The starting design is a 79-residue minibinder, modeled with its first and third helices lying against RuvC, a bacterial crossover junction endodeoxyribonuclease. The structures are computed, not measured, so every effect on binding described here is a prediction.

Target: MKVMGIDPGFSRTGFGIISPEGVRFGVIKGGRGPKQERMMRICEELERIMKREKPDAIILEEFYYGKNARTLSVLSELKGAIIYLAGKRKIKVYEFPASEIKKGITGNGNASKEQVNRMVKELLHIEGNIPDDASDALASAYFFMVRNDMGD

Starting binder: QLPSGKILIAMQLLKVTKKIFKKAKKESKNEKEIADKLNKAIDELVKIYPGQARQISLIFQVIFAVDGYSPELIKIKAQ

Predicted structure:
Amino acid sequence: MKVMGIDPGFSRTGFGIISPEGVRFGVIKGGRGPKQERMMRICEELERIMKREKPDAIILEEFYYGKNARTLSVLSELKGAIIYLAGKRKIKVYEFPASEIKKGITGNGNASKEQVNRMVKELLHIEGNIPDDASDALASAYFFMVRNDMGD
Amino acid sequence: QLPSGKILIAMQLLKVTKKIFKKAKKESKNEKEIADKLNKAIDELVKIYPGQARQISLIFQVIFAVDGYSPELIKIKAQ
């Protein structure tokens, strides 16, 4: 089973892919210009990755009410586009609260990005540096692999 | 890309750990009993894989926490 976590952001979108054969991860930069152009760049690259990797599942964080309304609105647009791209390719999308993923991975639902990064490296025995956006995406994927009974 | 041998072991350890946890849940009356069995299983697995004590204990802690149990009951090895 191949699981892809995505940490959406218009400046940086992190991704992490975990499979029995290995781990891949990276950051997609939205670049400069209007929101529409940045969304196109991010979505084109995500679609290329989905086509190439053919994950069985995509994992996203659920939106939480406590963020300001503008931030929630902007992230909802990108998340909706990601859900659409996955749907076109018949890839199931699963969503979990960020606090639930953090609590599972680190023991602390309010864990810092640094704490999540360190735990992901230790759990997967990754020796190199991982950008924080990519480690959050890997954490989502690992959380799903732990919770999912299909790997049994 | 070629997977590293350490990543393959991490995935195998996750699979083994999930099986041990399922058995411990079926055989236990409460959270503390489950944790005690997992802590014993960590000690046994460390004998087989002595260079991976911390990783093994962390994987058990994550599996325990993801299922809603108290992660502090799992004893983390130093190295």
């Amino acid at each position: 089973m191949k699981v892809m976590g995505i940490d959406p952001g218009f400046s940086r979108t992190g991704f992490g892919i975990i499979s029995p054969e290995g781990v891949r991860f990276g950051v997609i930069k939205g670049g400069r210009g209007p929101k529409q152009e940045r969304m196109m760049r991010i979505c084109e690259e995500l679609e290329r990755i989905m086509k190439r990797e053919k994950p069985d599942a995509i994992i996203l964080e659920e939106f939480y009410y406590g963020k300001n309304a503008r931030t929630l609105s902007v992230l909802s647009e990108l998340k909706g586009a990601i859900i659409y791209l996955a749907g076109k390719r018949k890839i199931k999308v699963y969503e979990f609260p960020a606090s639930e993923i953090k609590k599972g991975i680190t023991g602390n639902g309010n864990a810092s990005k640094e704490q999540v990064n360190r735990m992901v490296k230790e759990l997967l025995h990754i020796e190199g540096n991982i950008p924080d956006d990519a480690s959050d995406a890997l954490a989502s994927a690992y959380f799903f692999m732990v919770r999912n009974d299909m790997g049994d | 890309q070629l997977p590293s041998g350490k990543i393959l072991i991490a995935m195998q350890l996750l699979k083994v750990t999930k099986k041990i946890f399922k058995k411990a849940k079926k055989e236990s009356k409460n959270e503390k009993e489950i944790a005690d069995k997992l802590n014993k299983a960590i000690d046994e697995l460390v004998k087989i894989y002595p260079g991976q004590a911390r990783q093994i204990s962390l994987i058990f802690q994550v599996i325990f926490a993801v299922d809603g149990y108290s992660p502090e009951l799992i004893k983390i090895k130093a190295q």

Binder helix 1 runs past the target's Val23, Leu124 and Met145, while helix 3 rests on the target helices bearing Gly104, Leu123 and Val146. Each mutant alters the binder and is compared with the reference, the best design so far.

What happens with p.Pro3Asn and p.Ile7Thr? Loop residue Pro3 touches the target's Glu21, and Ile7, in helix 1, touches its Gly22 and Val23.

Prediction: The mutant is superior by the score and becomes the reference. Asn3 has no lasting partner, while Thr7 keeps Val23 and hydrogen-bonds to the target backbone at Leu124 and His125. The new hydroxyl may help, but neither mutation is tested alone.

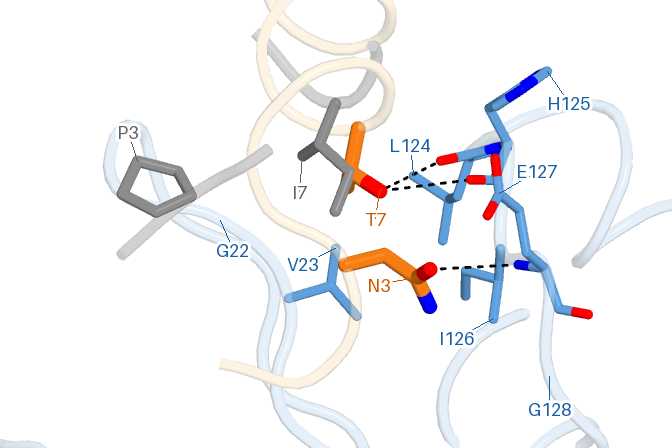
Here p.Ile7Thr and p.Pro3Asn (old side chains gray, new orange) appear with target Val23, Leu124 and His125 (blue). Throughout, dashed lines are the polar contacts of just the one model drawn; the description keeps to bonds found in a majority of the models.

How do p.Leu14Gln, p.Lys15Arg, p.Lys18Asp and p.Val62Ile fare together? In helix 1, Leu14 touches target Tyr142 and Met145, Lys15 has no regular partner, and Lys18 hydrogen-bonds to the target backbone at Met145 and Asn148. Val62, in helix 3, meets target Ile105, Leu123 and Tyr142.

Prediction: A large loss is predicted. The binder cannot be placed reliably, so contacts cannot show which mutation is responsible.

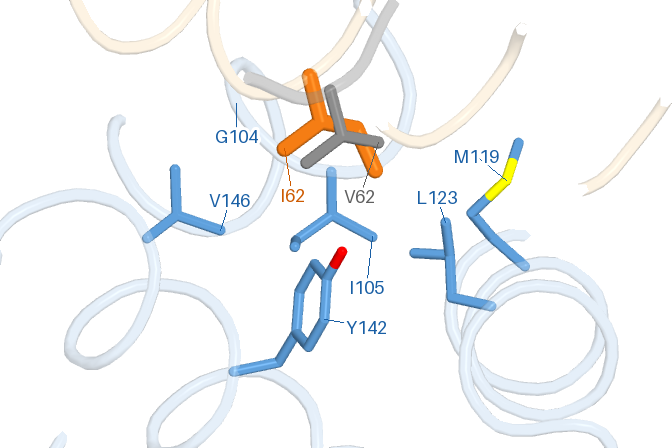
The p.Val62Ile site is shown with target Ile105, Leu123 and Tyr142.

What about p.Lys18Asp alone? Besides its hydrogen bonds, Lys18 leans on target Val146.

Prediction: This mutant is expected to bind more weakly. Asp18 touches target Met150 but loses the hydrogen bonds and sits near target Asp149. A carboxylate cannot donate to backbone carbonyls, and the like charges probably repel.

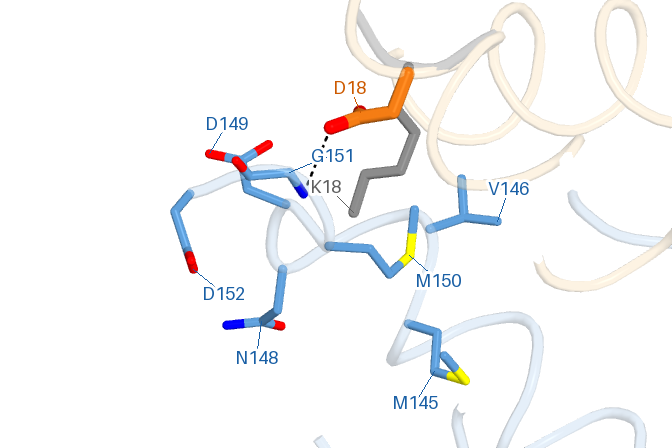
This view shows p.Lys18Asp with target Met145, Asn148 and Asp149.

What follows from p.Ala10Ser, p.Met11His, p.Lys15Ala and p.Val66Leu? In helix 1, Ala10 touches target Leu124, Met11 touches target Ile18 and Met145, and Lys15 is free. Val66, in helix 3, sits against target Gly104, Phe143, Val146 and Arg147.

Prediction: The combination is inferior by the score. Ser10 and His11 gain hydrogen bonds to the target backbone, but Thr7 loses its own, and Leu66 no longer reaches Gly104 or Phe143. Leucine's shape may fit less well, though its effect is not isolated.

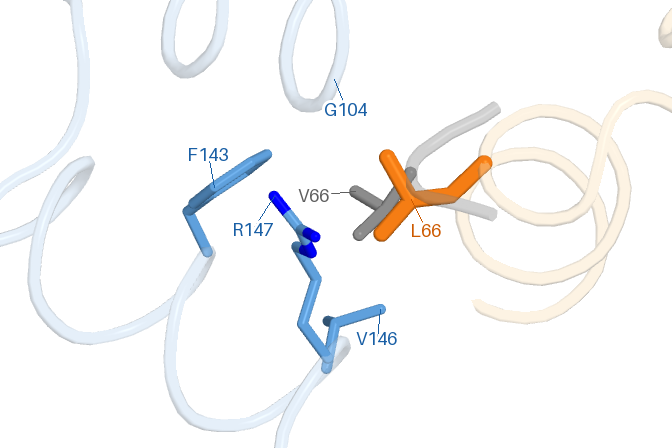
Target Gly104, Phe143, Val146 and Arg147 are drawn with p.Val66Leu.

Does p.Gln55Ala matter? Gln55, in helix 3, only grazes the target from Glu122 to His125.

Prediction: The mutant is predicted to bind more tightly and becomes the reference. Ala55 just brushes His125. Binder Lys6 forms a salt bridge with target Glu127 and binder Ile9 reaches His125, although Thr7's hydrogen bonds disappear. Removing a poorly engaged polar group may let the helices settle more comfortably.

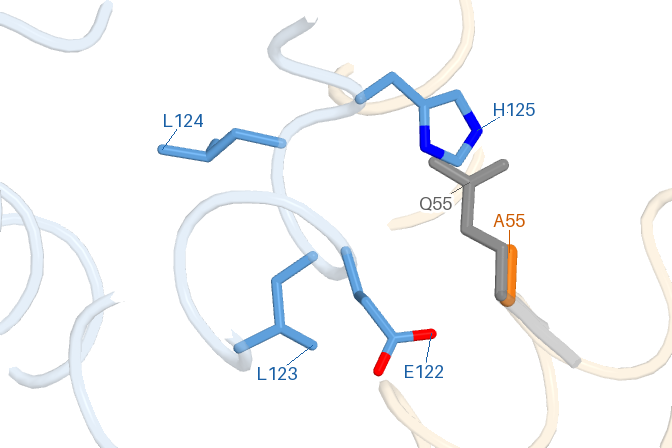
The p.Gln55Ala site is shown with target Glu122 through His125.

What does p.Met11Leu do? Met11 extends from helix 1 to target Ile18 and Met145.

Prediction: The score is essentially unchanged, and the reference stays. Leu11 touches target Gly22 instead, suggesting that either hydrophobic side chain serves.

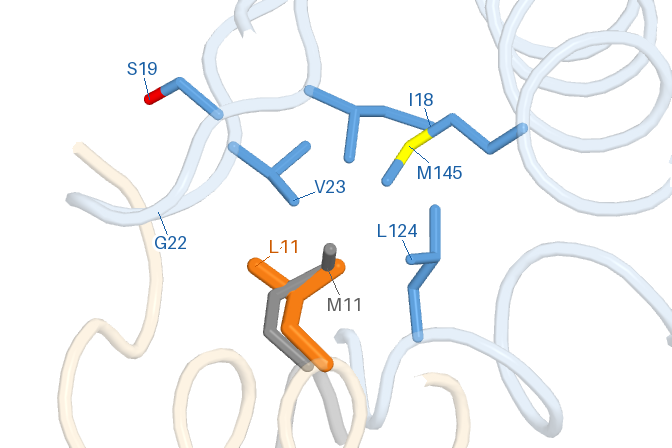
Here p.Met11Leu appears with target Ile18, Gly22 and Met145.

How do p.Asn3Pro, p.Thr7Ser, p.Ala10Pro and p.Ile76Lys combine? In this reference, Asn3 makes a backbone hydrogen bond with target Val23, which Thr7 also touches. Ala10 meets target Leu124 and His125, and loop residue Ile76 has no steady partner.

Prediction: The mutant is far inferior by the score. Pro3 and Ser7 lose their contacts, Lys76 makes none, and the Lys6 salt bridge goes. Pro10 keeps its neighbors, but proline lacks a backbone NH and may distort helix 1, one of several possible causes.

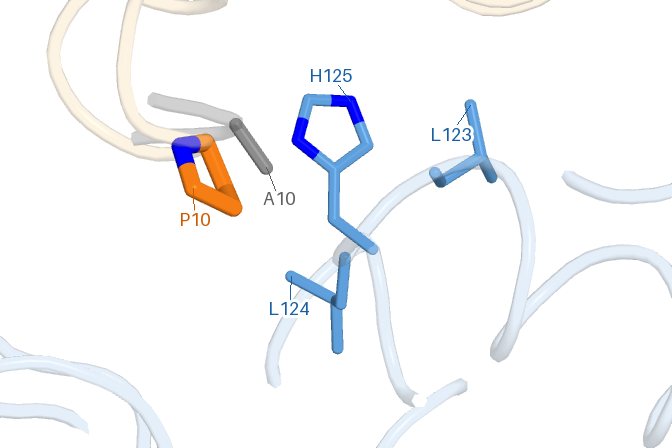
Target Leu123, Leu124 and His125 are drawn with p.Ala10Pro.

What comes of p.Leu13His with p.Val66Gln? Leu13, in helix 1, skims target His125, and Val66 lies against target Gly104, Phe143, Val146 and Arg147.

Prediction: Binding is predicted to be much weaker. His13 has no stable contact, and Gln66 keeps its neighbors except Arg147. An amide among nonpolar groups is a plausible cause, though His13 could contribute.

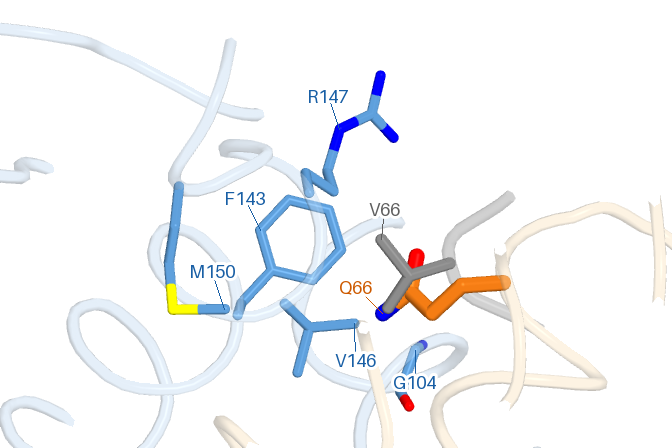
This view shows p.Val66Gln with target Gly104, Phe143 and Val146.

And p.Arg54Ile with p.Leu58Ile? In helix 3, Arg54 forms a salt bridge with target Glu122, and Leu58 rests on target Met119 and Glu122.

Prediction: The pair brings a large predicted loss. Ile54 leaves the target, Ile58 shifts to target Leu123, and binder Val62 loses target Tyr142. Both the missing charge pair and the altered packing could matter.

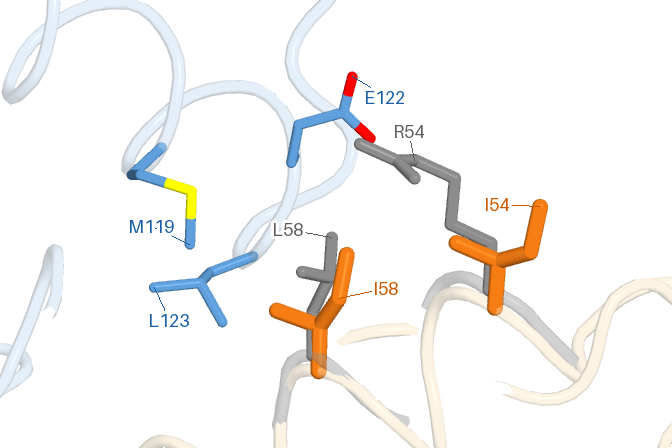
Here p.Leu58Ile and p.Arg54Ile appear with target Met119, Glu122 and Leu123.

What is the effect of p.Leu2Asn? Leu2, in the opening loop, lies against target Arg24.

Prediction: The mutant scores about level with the reference, which is kept. Asn2 only brushes target Val23, so leucine's contact probably contributes little.

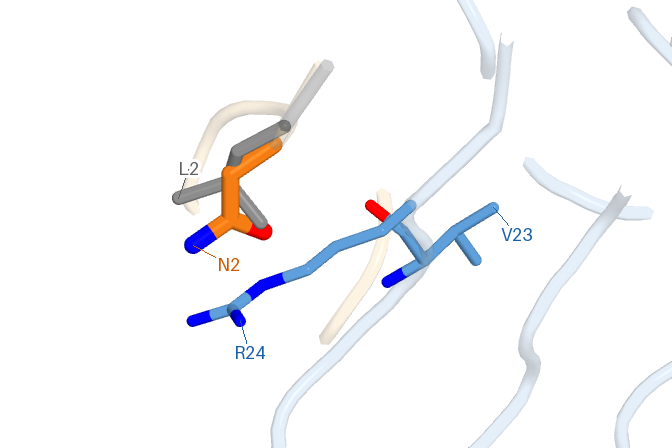
The p.Leu2Asn site is shown with target Val23 and Arg24.

What about p.Ala10Thr, p.Met11Leu, p.Lys18Arg and p.Ala55Gly? Ala10 touches target Leu124 and His125, Met11 touches target Ile18 and Met145, Lys18 hydrogen-bonds to that methionine's backbone, and Ala55 grazes His125.

Prediction: Much weaker binding is expected. Thr10 hydrogen-bonds to the target's Leu123 backbone, Leu11 meets target Gly22, Arg18 trades the backbone bond for a salt bridge with target Asp152, and Gly55 loses contact. Leu11 is neutral alone, so suspicion falls on the others; glycine, for instance, can loosen a helix.

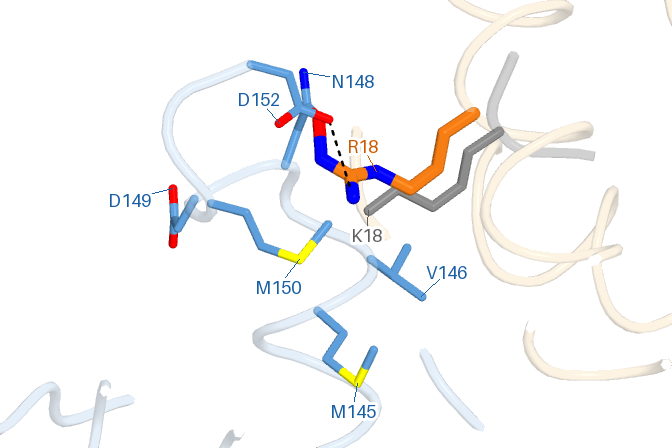
Target Met145, Val146 and Asp152 are drawn with p.Lys18Arg.

How does p.Ala65Thr compare? Ala65, in helix 3, lightly touches target Lys103 and Gly104.

Prediction: No real change is predicted, and alanine stays. Thr65 sits more fully against both residues, perhaps offsetting its poorer helix-forming tendency.

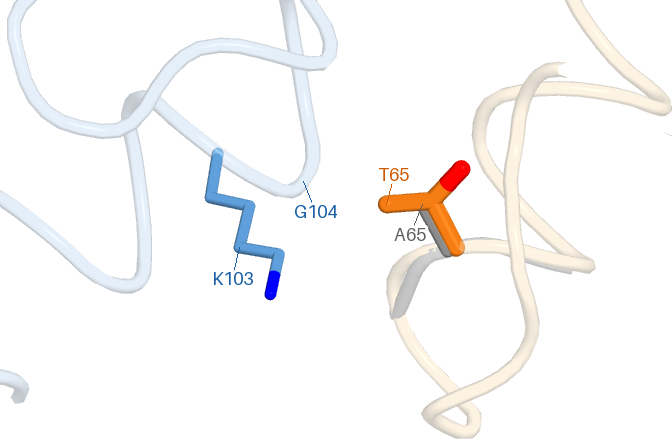
This view shows p.Ala65Thr with target Lys103 and Gly104.

What happens with p.Val62Gln? Val62 nestles among target Ile105, Leu123, Tyr142 and Val146.

Prediction: By the score, the mutant is greatly inferior. Gln62 hydrogen-bonds to Tyr142 and the Ile105 backbone but loses Leu123 and Val146. Those bonds apparently fail to repay the cost of burying a polar group in a hydrophobic patch.

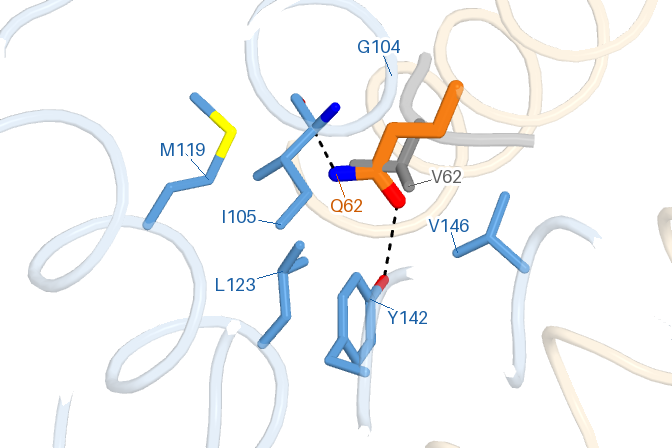
Here p.Val62Gln appears with target Ile105, Leu123, Tyr142 and Val146.

How do p.Leu58Lys and p.Val66Asp fare? Leu58 covers target Met119 and Glu122, while Val66 covers the patch around target Phe143 and Val146.

Prediction: The predicted loss is large, and no dependable binding arrangement emerges. Charges replacing nonpolar contacts are probably costly, but the mutations cannot be separated.

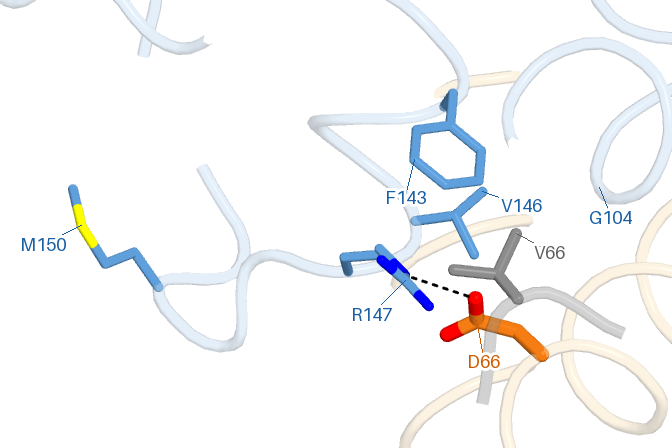
The p.Val66Asp site is shown with target Gly104, Phe143 and Val146.

What does p.Val66Gln do alone? Leu13 is retained, and Val66 again starts against target Gly104, Phe143, Val146 and Arg147.

Prediction: The mutant is predicted to bind far more weakly. Gln66 loses Arg147, and binder Val62 slips off target Ile105 and Tyr142. Glutamine alone thus suffices for a large loss. With the leucine and aspartate mutants, this suggests a site suited to a compact nonpolar residue.

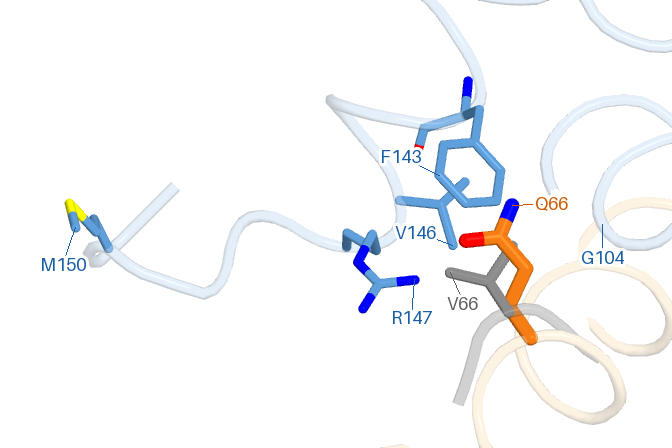
Target Gly104, Phe143, Val146 and Arg147 are drawn with p.Val66Gln.

What follows from p.Leu2Asn, p.Met11Leu, p.Phe21Tyr and p.Ala55Leu? Leu2 touches target Arg24, Met11 touches target Ile18 and Met145, Phe21 in helix 1 has no steady partner, and Ala55 grazes target His125.

Prediction: This is a predicted gain, and the mutant becomes the reference. Asn2 brushes target Val23, Leu11 meets target Gly22, Tyr21 reaches target Met150, and Leu55 lies against target Leu123 and His125. Thr7 recovers its hydrogen bonds. Since Asn2 and Leu11 are each neutral alone, added packing by Tyr21 or Leu55 is the likelier cause, though neither is isolated.

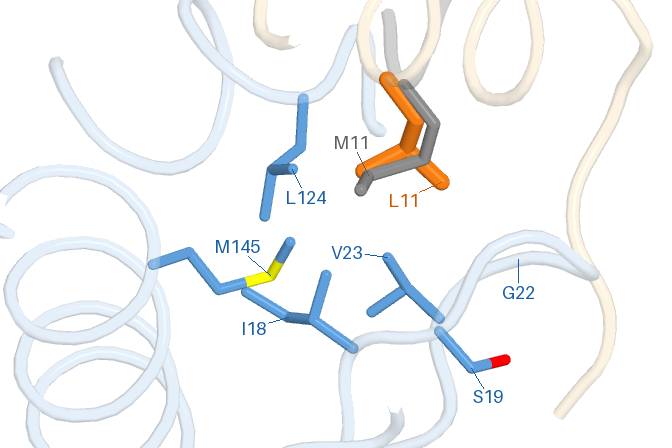
This view shows p.Met11Leu with target Ile18, Gly22 and Met145.

That mutant is the best overall, far superior to the start by the score and with a confidently modeled interface. It carries p.Leu2Asn, p.Pro3Asn, p.Ile7Thr, p.Met11Leu, p.Phe21Tyr and p.Gln55Leu.

Final binder: QNNSGKTLIALQLLKVTKKIYKKAKKESKNEKEIADKLNKAIDELVKIYPGQARLISLIFQVIFAVDGYSPELIKIKAQ

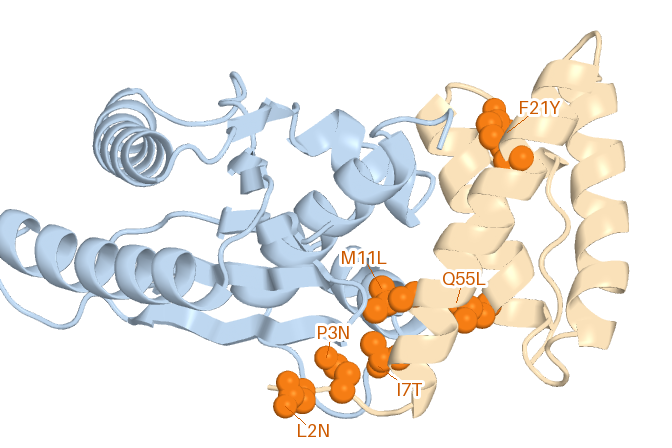
The final complex shows the target in pale blue, the binder in pale orange and side chains differing from the start as orange spheres.

Against this target, the predictions favor a nonpolar face on binder helix 3, most clearly valine at 62, against target Ile105, Leu123 and Tyr142, and at 66, against target Gly104, Phe143 and Val146. Position 55 fares better with alanine or, in combination, leucine than with glutamine. In helix 1, lysine at 18 suits the target backbone near Met145.

Evidence from combined mutations also supports binder Thr7 near target Leu124, Ala10 beside it, Leu14 on target Tyr142, Tyr21 on target Met150, and Arg54 and Leu58 by target Glu122. Binder positions 2, 11 and 65 tolerate the single substitutions tried. The predictions disfavor glutamine at 62 or 66 and aspartate at 18 and, less certainly, charges at 58 or 66 and proline or glycine within the contacting helices.